# Mutating a minibinder against a DUF4352 protein

The target is a DUF4352 domain-containing protein from Limosilactobacillus, possibly a single domain of it. Its binding site consists mostly of loops, where glutamates lie among nonpolar side chains.

Target sequence: MKVNHYKVAPNKWTSSVGPLRFKITSVEYQKMKKSEANKPDNSGIDEAYKELNNHYYQVKVNYLVKNSSKKAVNPQHTIWMPEADNGQEFSTEMPSPDGGAVDTIIGTEAINPGNSRSGSITMLSNHKFTVKHFKFSIEEVLGNEGNHIAKGGVAELK

Starting 75-residue helical binder: MKKLYYQLRRLAFLARKTTPPVKEEIKEIARKIIKLLSEAEKNPDNPEKRKELIKEIREIFKEGLEIVEEDLKKQ

A model of the two together, with the target as the first chain:
Amino acid sequence: MKVNHYKVAPNKWTSSVGPLRFKITSVEYQKMKKSEANKPDNSGIDEAYKELNNHYYQVKVNYLVKNSSKKAVNPQHTIWMPEADNGQEFSTEMPSPDGGAVDTIIGTEAINPGNSRSGSITMLSNHKFTVKHFKFSIEEVLGNEGNHIAKGGVAELK
Amino acid sequence: MKKLYYQLRRLAFLARKTTPPVKEEIKEIARKIIKLLSEAEKNPDNPEKRKELIKEIREIFKEGLEIVEEDLKKQ
């Protein structure tokens, strides 16, 4: 059965990585035709987009990230990388023949203590994939000055 | 400045597959880049300062990428 576009709304929180938890609010699956109009409006995808087939697969994950620490967490410094259910890891600024990702959280302000911030990761691939088991790998939780806040880990739905 | 943050993410992604000593070296490089990015953002009204900081960031990023690529090639 082919499904060209569908959306699910888990509305579930991941496990914690230090003070960070992610609420996965929606996941949108879409088969796309390569075009300027369909390219995500984010220069971080430009290199990867060039390497995509004429038809490719897109998964957009909308999330809310909460900072429960007493220090500001900087989402531009604290890098979380998505992993698909099949183990595919996504990188911005390819070259990679299999795809890439961009995240709207990049370019936003720090997440102050106790606050939350909305983010959206758009993953693109030449192969069909799913993200039912959300895994965000985090190397280290960092603040505005690159200061250490917490060890990294994997934020995931169980 | 968004492109620089995406390049930092790419560096971090590639470094996940490097050997432990290189991985530690790249972490230090990433922290240096982050400090420079933070300083550039604190000076929105000083274009010459921002230009100098961005130039330094790009040089350090190039160094980090070369280190990562060399380590990956040996594997």
């Amino acid at each position: 059965m082919k499904v060209n576009h569908y959306k699910v709304a888990p509305n579930k929180w991941t496990s914690s990585v230090g003070p960070l938890r992610f609420k996965i609010t929606s996941v949108e699956y879409q088969k796309m035709k390569k075009s300027e109009a369909n390219k995500p409006d984010n220069s971080g995808i430009d290199e990867a987009y060039k390497e995509l087939n004429n038809h490719y697969y897109q998964v957009k994950v909308n999330y809310l990230v909460k900072n429960s620490s007493k220090k500001a967490v900087n989402p531009q410094h604290t890098i979380w990388m998505p992993e698909a259910d099949n183990g595919q890891e996504f990188s911005t600024e390819m070259p990679s023949p299999d795809g890439g990702a961009v995240d709207t959280i990049i370019g936003t302000e720090a997440i102050n203590p106790g606050n939350s911030r909305s983010g959206s990761i758009t993953m693109l691939s030449n192969h069909k994939f799913t993200v039912k088991h959300f895994k965000f790998s985090i190397e280290e939780v960092l603040g505005n000055e690159g200061n250490h806040i917490a060890k990294g880990g994997v934020a995931e739905l169980k | 400045m968004k492109k620089l943050y995406y390049q930092l993410r790419r560096l971090a992604f590639l470094a996940r597959k490097t050997t432990p000593p290189v991985k530690e070296e790249i972490k230090e490089i990433a922290r240096k880049i982050i400090k420079l990015l933070s300083e550039a953002e604190k000076n929105p009204d000083n274009p010459e300062k921002r230009k100098e900081l961005i130039k330094e960031i790009r040089e350090i990023f190039k160094e980090g990428l070369e280190i990562v690529e060399e380590d990956l090639k040996k594997q």

All structures and binding effects here are computed rather than measured. Each variant is built on, and compared with, the baseline, meaning the best design so far. Mutations are always in the binder.

## R10W/S38K

R10, in helix 1, rests against target E93 and M94, while S38, in helix 2, hydrogen-bonds to the target's N144 backbone. Is R10W/S38K predicted to compromise recognition?

Yes, recognition is compromised. The variant finds no reliable binding position, so neither mutation can be singled out.

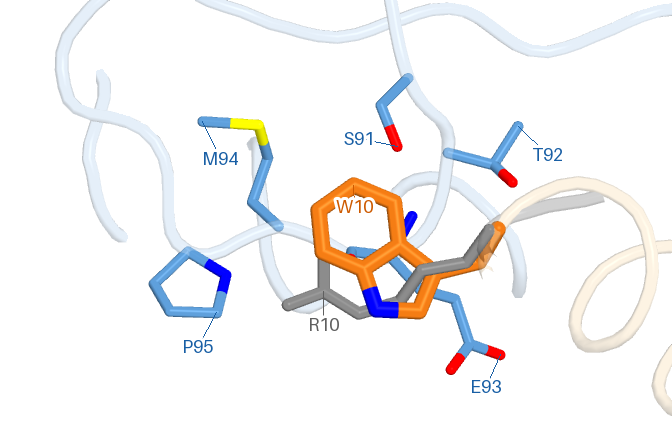
R10W overlaid on the baseline pose near target E93 and M94, with old side chains gray, new ones orange and target residues blue. Dashes in these pictures mark polar contacts in a single prediction; the text follows the consensus of the predictions, so the two can differ.

## Y5R/E41M

Y5, in helix 1, lies against target Q76 and I106, and E41, in helix 2, grazes Q76. Is Y5R/E41M modelled as worse at binding than the baseline?

Yes, it is worse, and its placement is uncertain. Losing the aromatic ring may contribute.

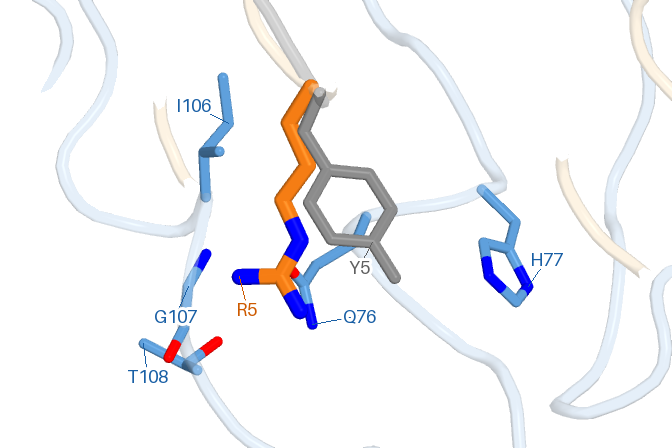
Y5R overlaid on the baseline pose near target Q76, H77 and I106.

## Q7K/A30K/R31H

Q7, in helix 1, brushes target E93. In helix 2, A30 has no lasting contact and R31 forms a salt bridge with target E140. Does Q7K/A30K/R31H impair predicted binding?

No, it improves binding and becomes the baseline. K7 pairs with target E93, K30 takes over binder K27's salt bridge to target E139, and H31 hydrogen-bonds to target E140. Lysines plausibly suit this acidic surface, though the three mutations share the credit.

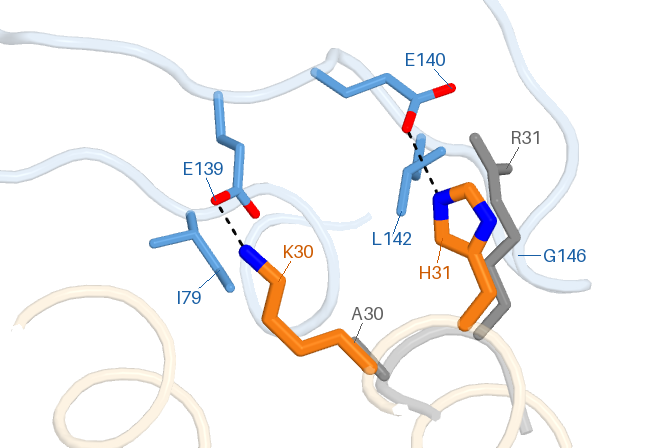
R31H and A30K near target E139, E140 and L142.

## Y6L/H31F

Y6, in helix 1, hydrogen-bonds to target N42, T92 and D103 and touches G44, V102 and I106. H31 hydrogen-bonds to target E140. Is Y6L/H31F expected to be a stronger binder or a weaker one?

A weaker one, with no dependable pose. Neither new side chain can hydrogen-bond, which may matter at either position.

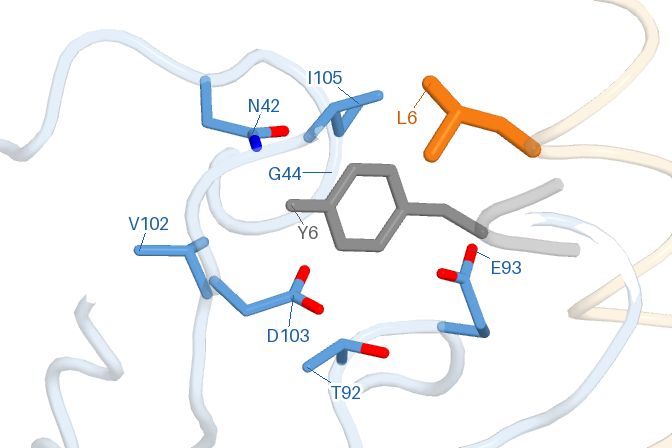
Y6L near target N42, T92 and D103.

## A12V/K27H

A12, in helix 1, touches target I79, and K27, in helix 2, skims target E140. Does A12V/K27H leave the target more firmly bound in the model?

Yes, more firmly, and both mutations are kept. V12 reaches target E139 as well as I79, while H27 hydrogen-bonds to E139. A snugger fit, the new bond or both could be responsible.

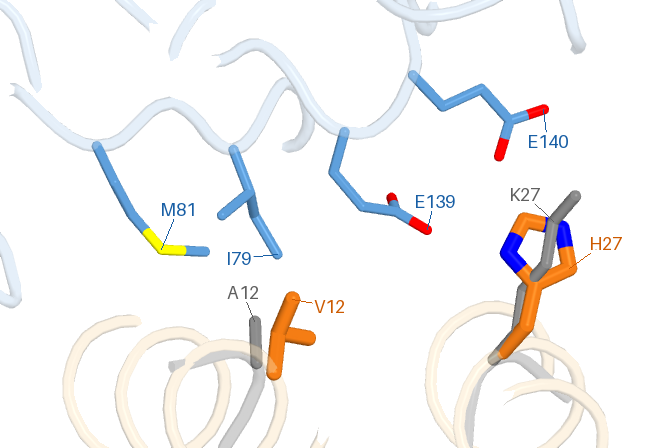
A12V and K27H near target I79 and E139.

## S38V/P47E

S38 hydrogen-bonds to the target's N144 backbone, while P47, in helix 3, has no stable target contact. Would you predict S38V/P47E to enhance affinity, reduce it or leave it alone?

It greatly enhances predicted affinity and becomes the baseline. V38 nestles against target E145, and binder E47 stays off the interface. Nonpolar contact may serve position 38 better than a hydrogen bond, although replacing the proline could also help.

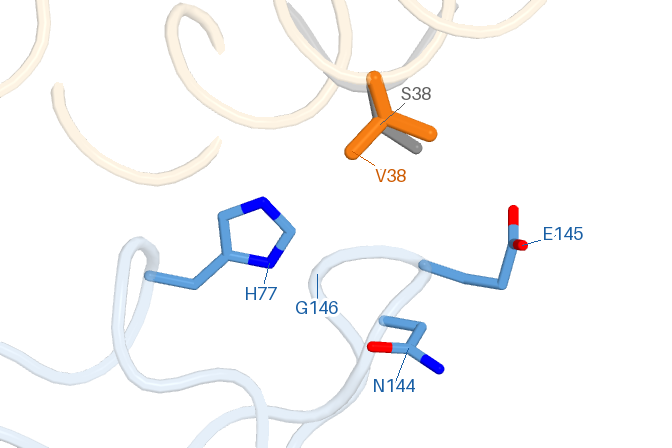
S38V near target N144 and E145.

## V12M/V38S

V12 sits against target I79 and E139, and V38 against target E145. Does V12M/V38S compromise modelled recognition?

Yes, severely. M12 keeps the same partners, and S38 regains its bond to the target's N144 backbone. The loss fits a preference for valine at 38, but methionine may also be too long for position 12.

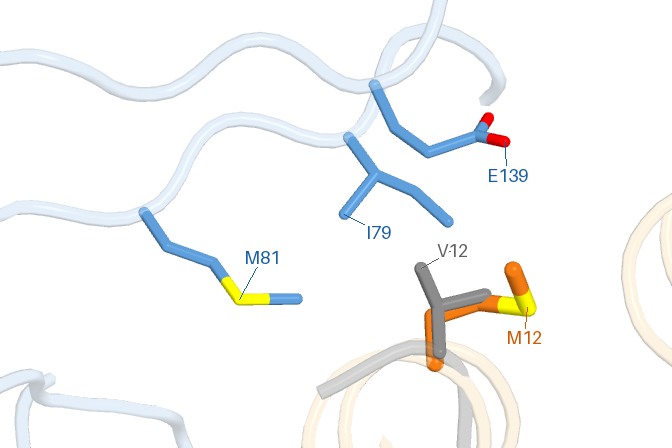
V12M near target I79, M81 and E139.

## K17E/H27F

K17, in helix 1, only grazes target E89, while H27 hydrogen-bonds to target E139. Is K17E/H27F predicted to bind worse than the baseline?

Yes, it is worse. E17 puts a negative charge near target E89, and F27 leans on target E139 and E140 without hydrogen-bonding. Repulsion and the missing bond are both plausible causes.

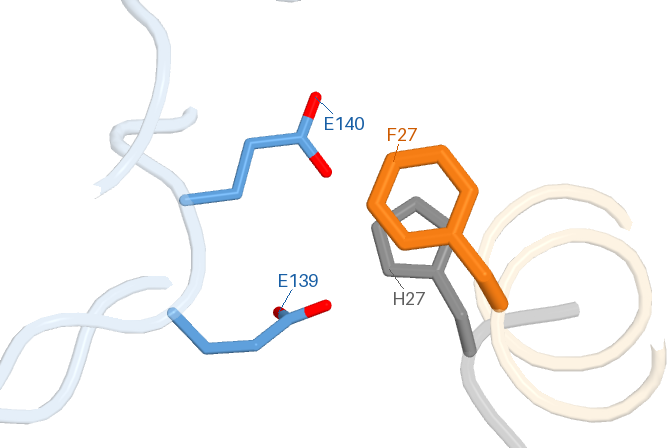
H27F near target E139 and E140.

## K3R/Y6M

K3, in helix 1, brushes target E93. Y6 hydrogen-bonds to target N42 and touches G44, T92, E93 and I106. Does K3R/Y6M impair computed binding?

No, binding is left about intact, and the baseline stays. R3 makes no lasting contact, and M6 retains only target E93. The contacts do not explain this tolerance, but tyrosine appears replaceable here.

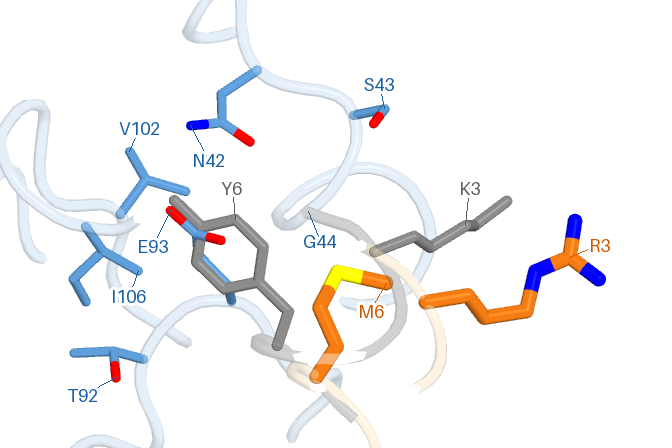
Y6M and K3R near target N42, T92, E93 and I106.

## R10K/K30I

R10 lies against target E93 and M94, while K30 forms salt bridges with target E139 and E140. Which better describes R10K/K30I in the model, a stronger binder or a weaker one?

A weaker one. K10 touches only target E93, I30 loses steady contact, and binder H27's hydrogen bond disappears. Removing a positive charge beside the glutamates is a likely cost, though arginine's longer reach may matter too.

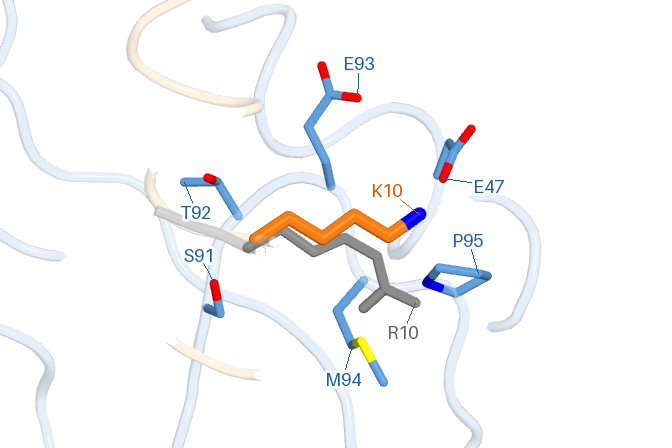
R10K near target E93 and M94.

## K2L/K30A/K42L

K2, in helix 1, skims target I106. K30 pairs with target E139 and E140, and K42, in helix 2, with target E145. Do you expect K2L/K30A/K42L to hold the target more firmly?

No, far less firmly, by prediction. L2 settles against target I106, but A30 and L42 disengage, and binder H27 again loses its bond. The added nonpolar contact apparently cannot replace the salt bridges.

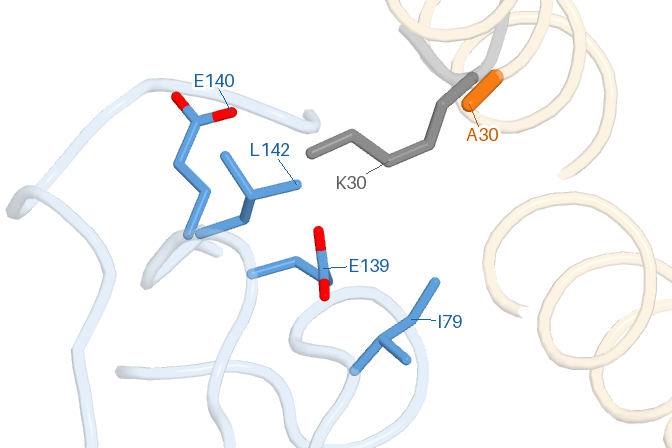
K30A near target E139 and E140.

## K7E/H31R/V38S

K7 pairs with target E93, H31 hydrogen-bonds to target E140 and touches L142, and V38 meets target E145. How would you categorise the predicted effect of K7E/H31R/V38S on affinity?

It is strongly affinity-reducing. E7 loses the salt bridge, R31 forms one with target E140 but leaves L142, and S38 only brushes target N144 and E145. Charge reversal and the loss of nonpolar contact may both contribute.

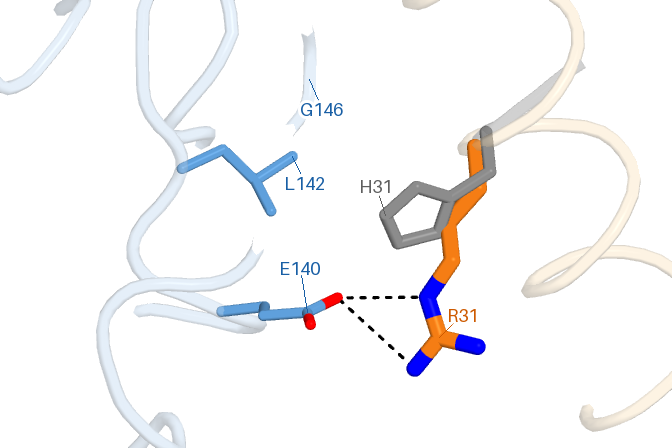
H31R near target E140 and L142.

## V12F/R16E

V12 touches target I79 and E139. R16, in helix 1, rests on target M81 and pairs with E89. Is V12F/R16E expected to compromise recognition?

Yes, the predicted loss is large. F12 adds contact with target M81, while E16 scarcely reaches M81 and loses the salt bridge. Reversing the charge probably hurts, and the bulky ring may too.

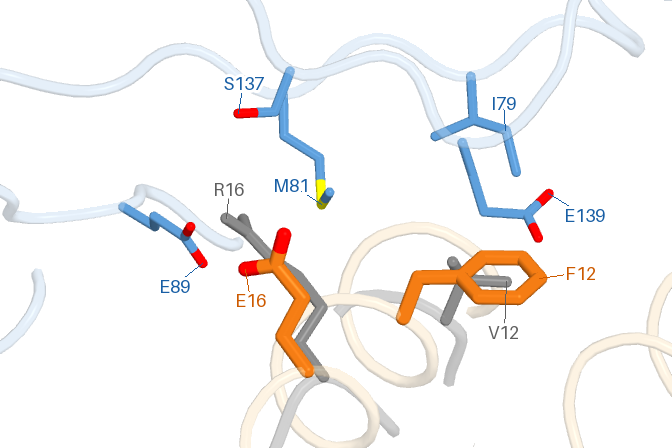
V12F and R16E near target I79, M81 and E89.

## Y5W/Y6S/R10T

Y5 touches target Q76 and hydrogen-bonds to H77, Y6 spans target N42, G44, T92, E93 and I106, and R10 meets target E93 and M94. Is Y5W/Y6S/R10T a worse binder in the model?

Yes, far worse. W5 keeps its neighbours but not its hydrogen bond, S6 only bonds to target E93, and T10 touches only target M94. Shortening two side chains together may leave this patch poorly covered.

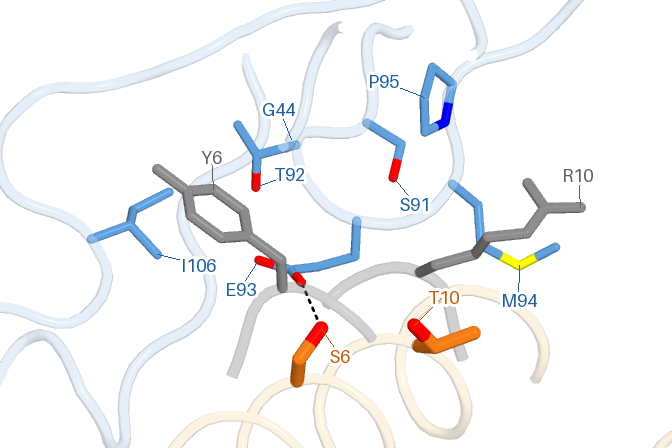
Y6S and R10T near target T92, E93 and M94.

## Y5L/H31R

Y5 engages target Q76 and H77, while H31 engages target E140 and L142. Does Y5L/H31R impair predicted binding?

Yes, binding is impaired. L5 loses target H77, and R31 again gains a salt bridge to target E140 while giving up L142. An extra charge pair seemingly does not offset the lost contacts.

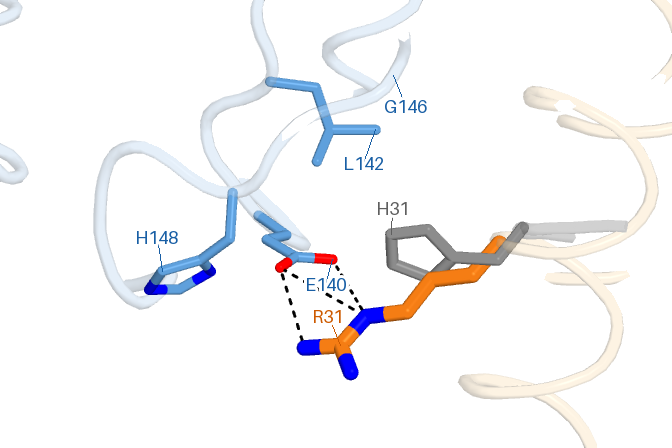
H31R near target E140, L142 and G146.

## K3R/K17P

K3 and K17 lightly touch target E93 and E89, respectively. Is K3R/K17P predicted to be a stronger binder or a weaker one?

A weaker one. R3 still grazes target E93, and P17 has no stable contact. Since K3R was tolerated alongside Y6M, suspicion falls on the proline, which could distort helix 1.

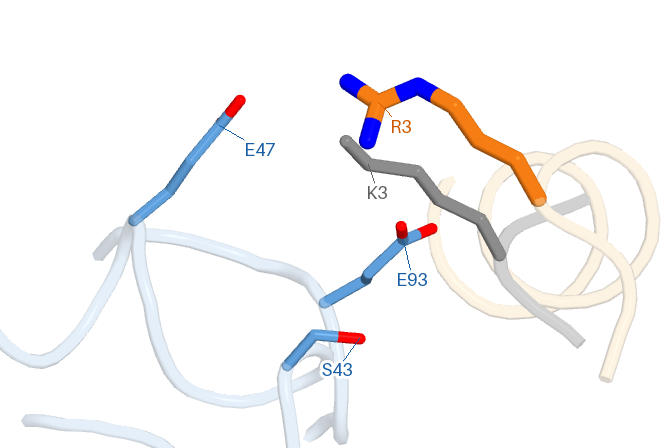
K3R near target S43, E47 and E93.

## What this target wants

The best design carries Q7K/A12V/K27H/A30K/R31H/S38V/P47E. It is predicted to bind far better than the start, with a confidently modelled interface.

Final sequence: MKKLYYKLRRLVFLARKTTPPVKEEIHEIKHKIIKLLVEAEKNPDNEEKRKELIKEIREIFKEGLEIVEEDLKKQ

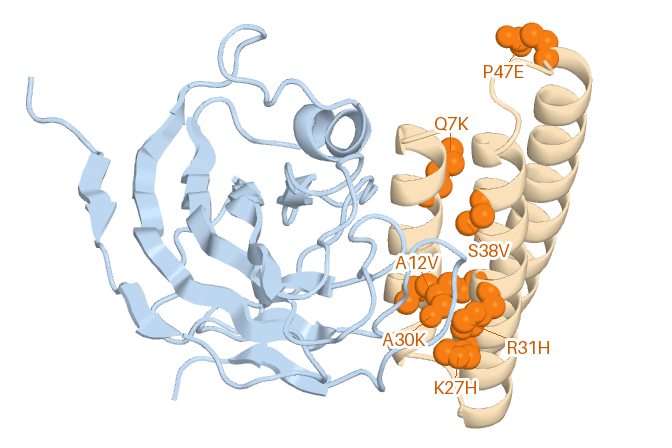
The final complex, with the target pale blue, the binder pale orange and mutated side chains as orange spheres.

Because mutations always came in groups, preferences at single positions are inferences. The predictions favor positive charges facing the target's glutamates: binder K7 at E93, R16 at E89, K30 at E139 and E140, and K42 at E145. They also favor histidines at binder positions 27 and 31, hydrogen-bonding to target E139 and E140.

For close contact, they favor compact valines at binder positions 12 and 38, against target I79 and E145, along with Y5 at target Q76 and H77 and R10 at target E93 and M94. Position 6 accepts tyrosine or methionine. Binder R9, F13 and I34 also carry the interface but are never varied.

The predictions argue against acidic side chains at binder positions 7, 16 or 17, stripping the lysines from 30 and 42, enlarging V12, restoring serine at 38, and putting proline at 17.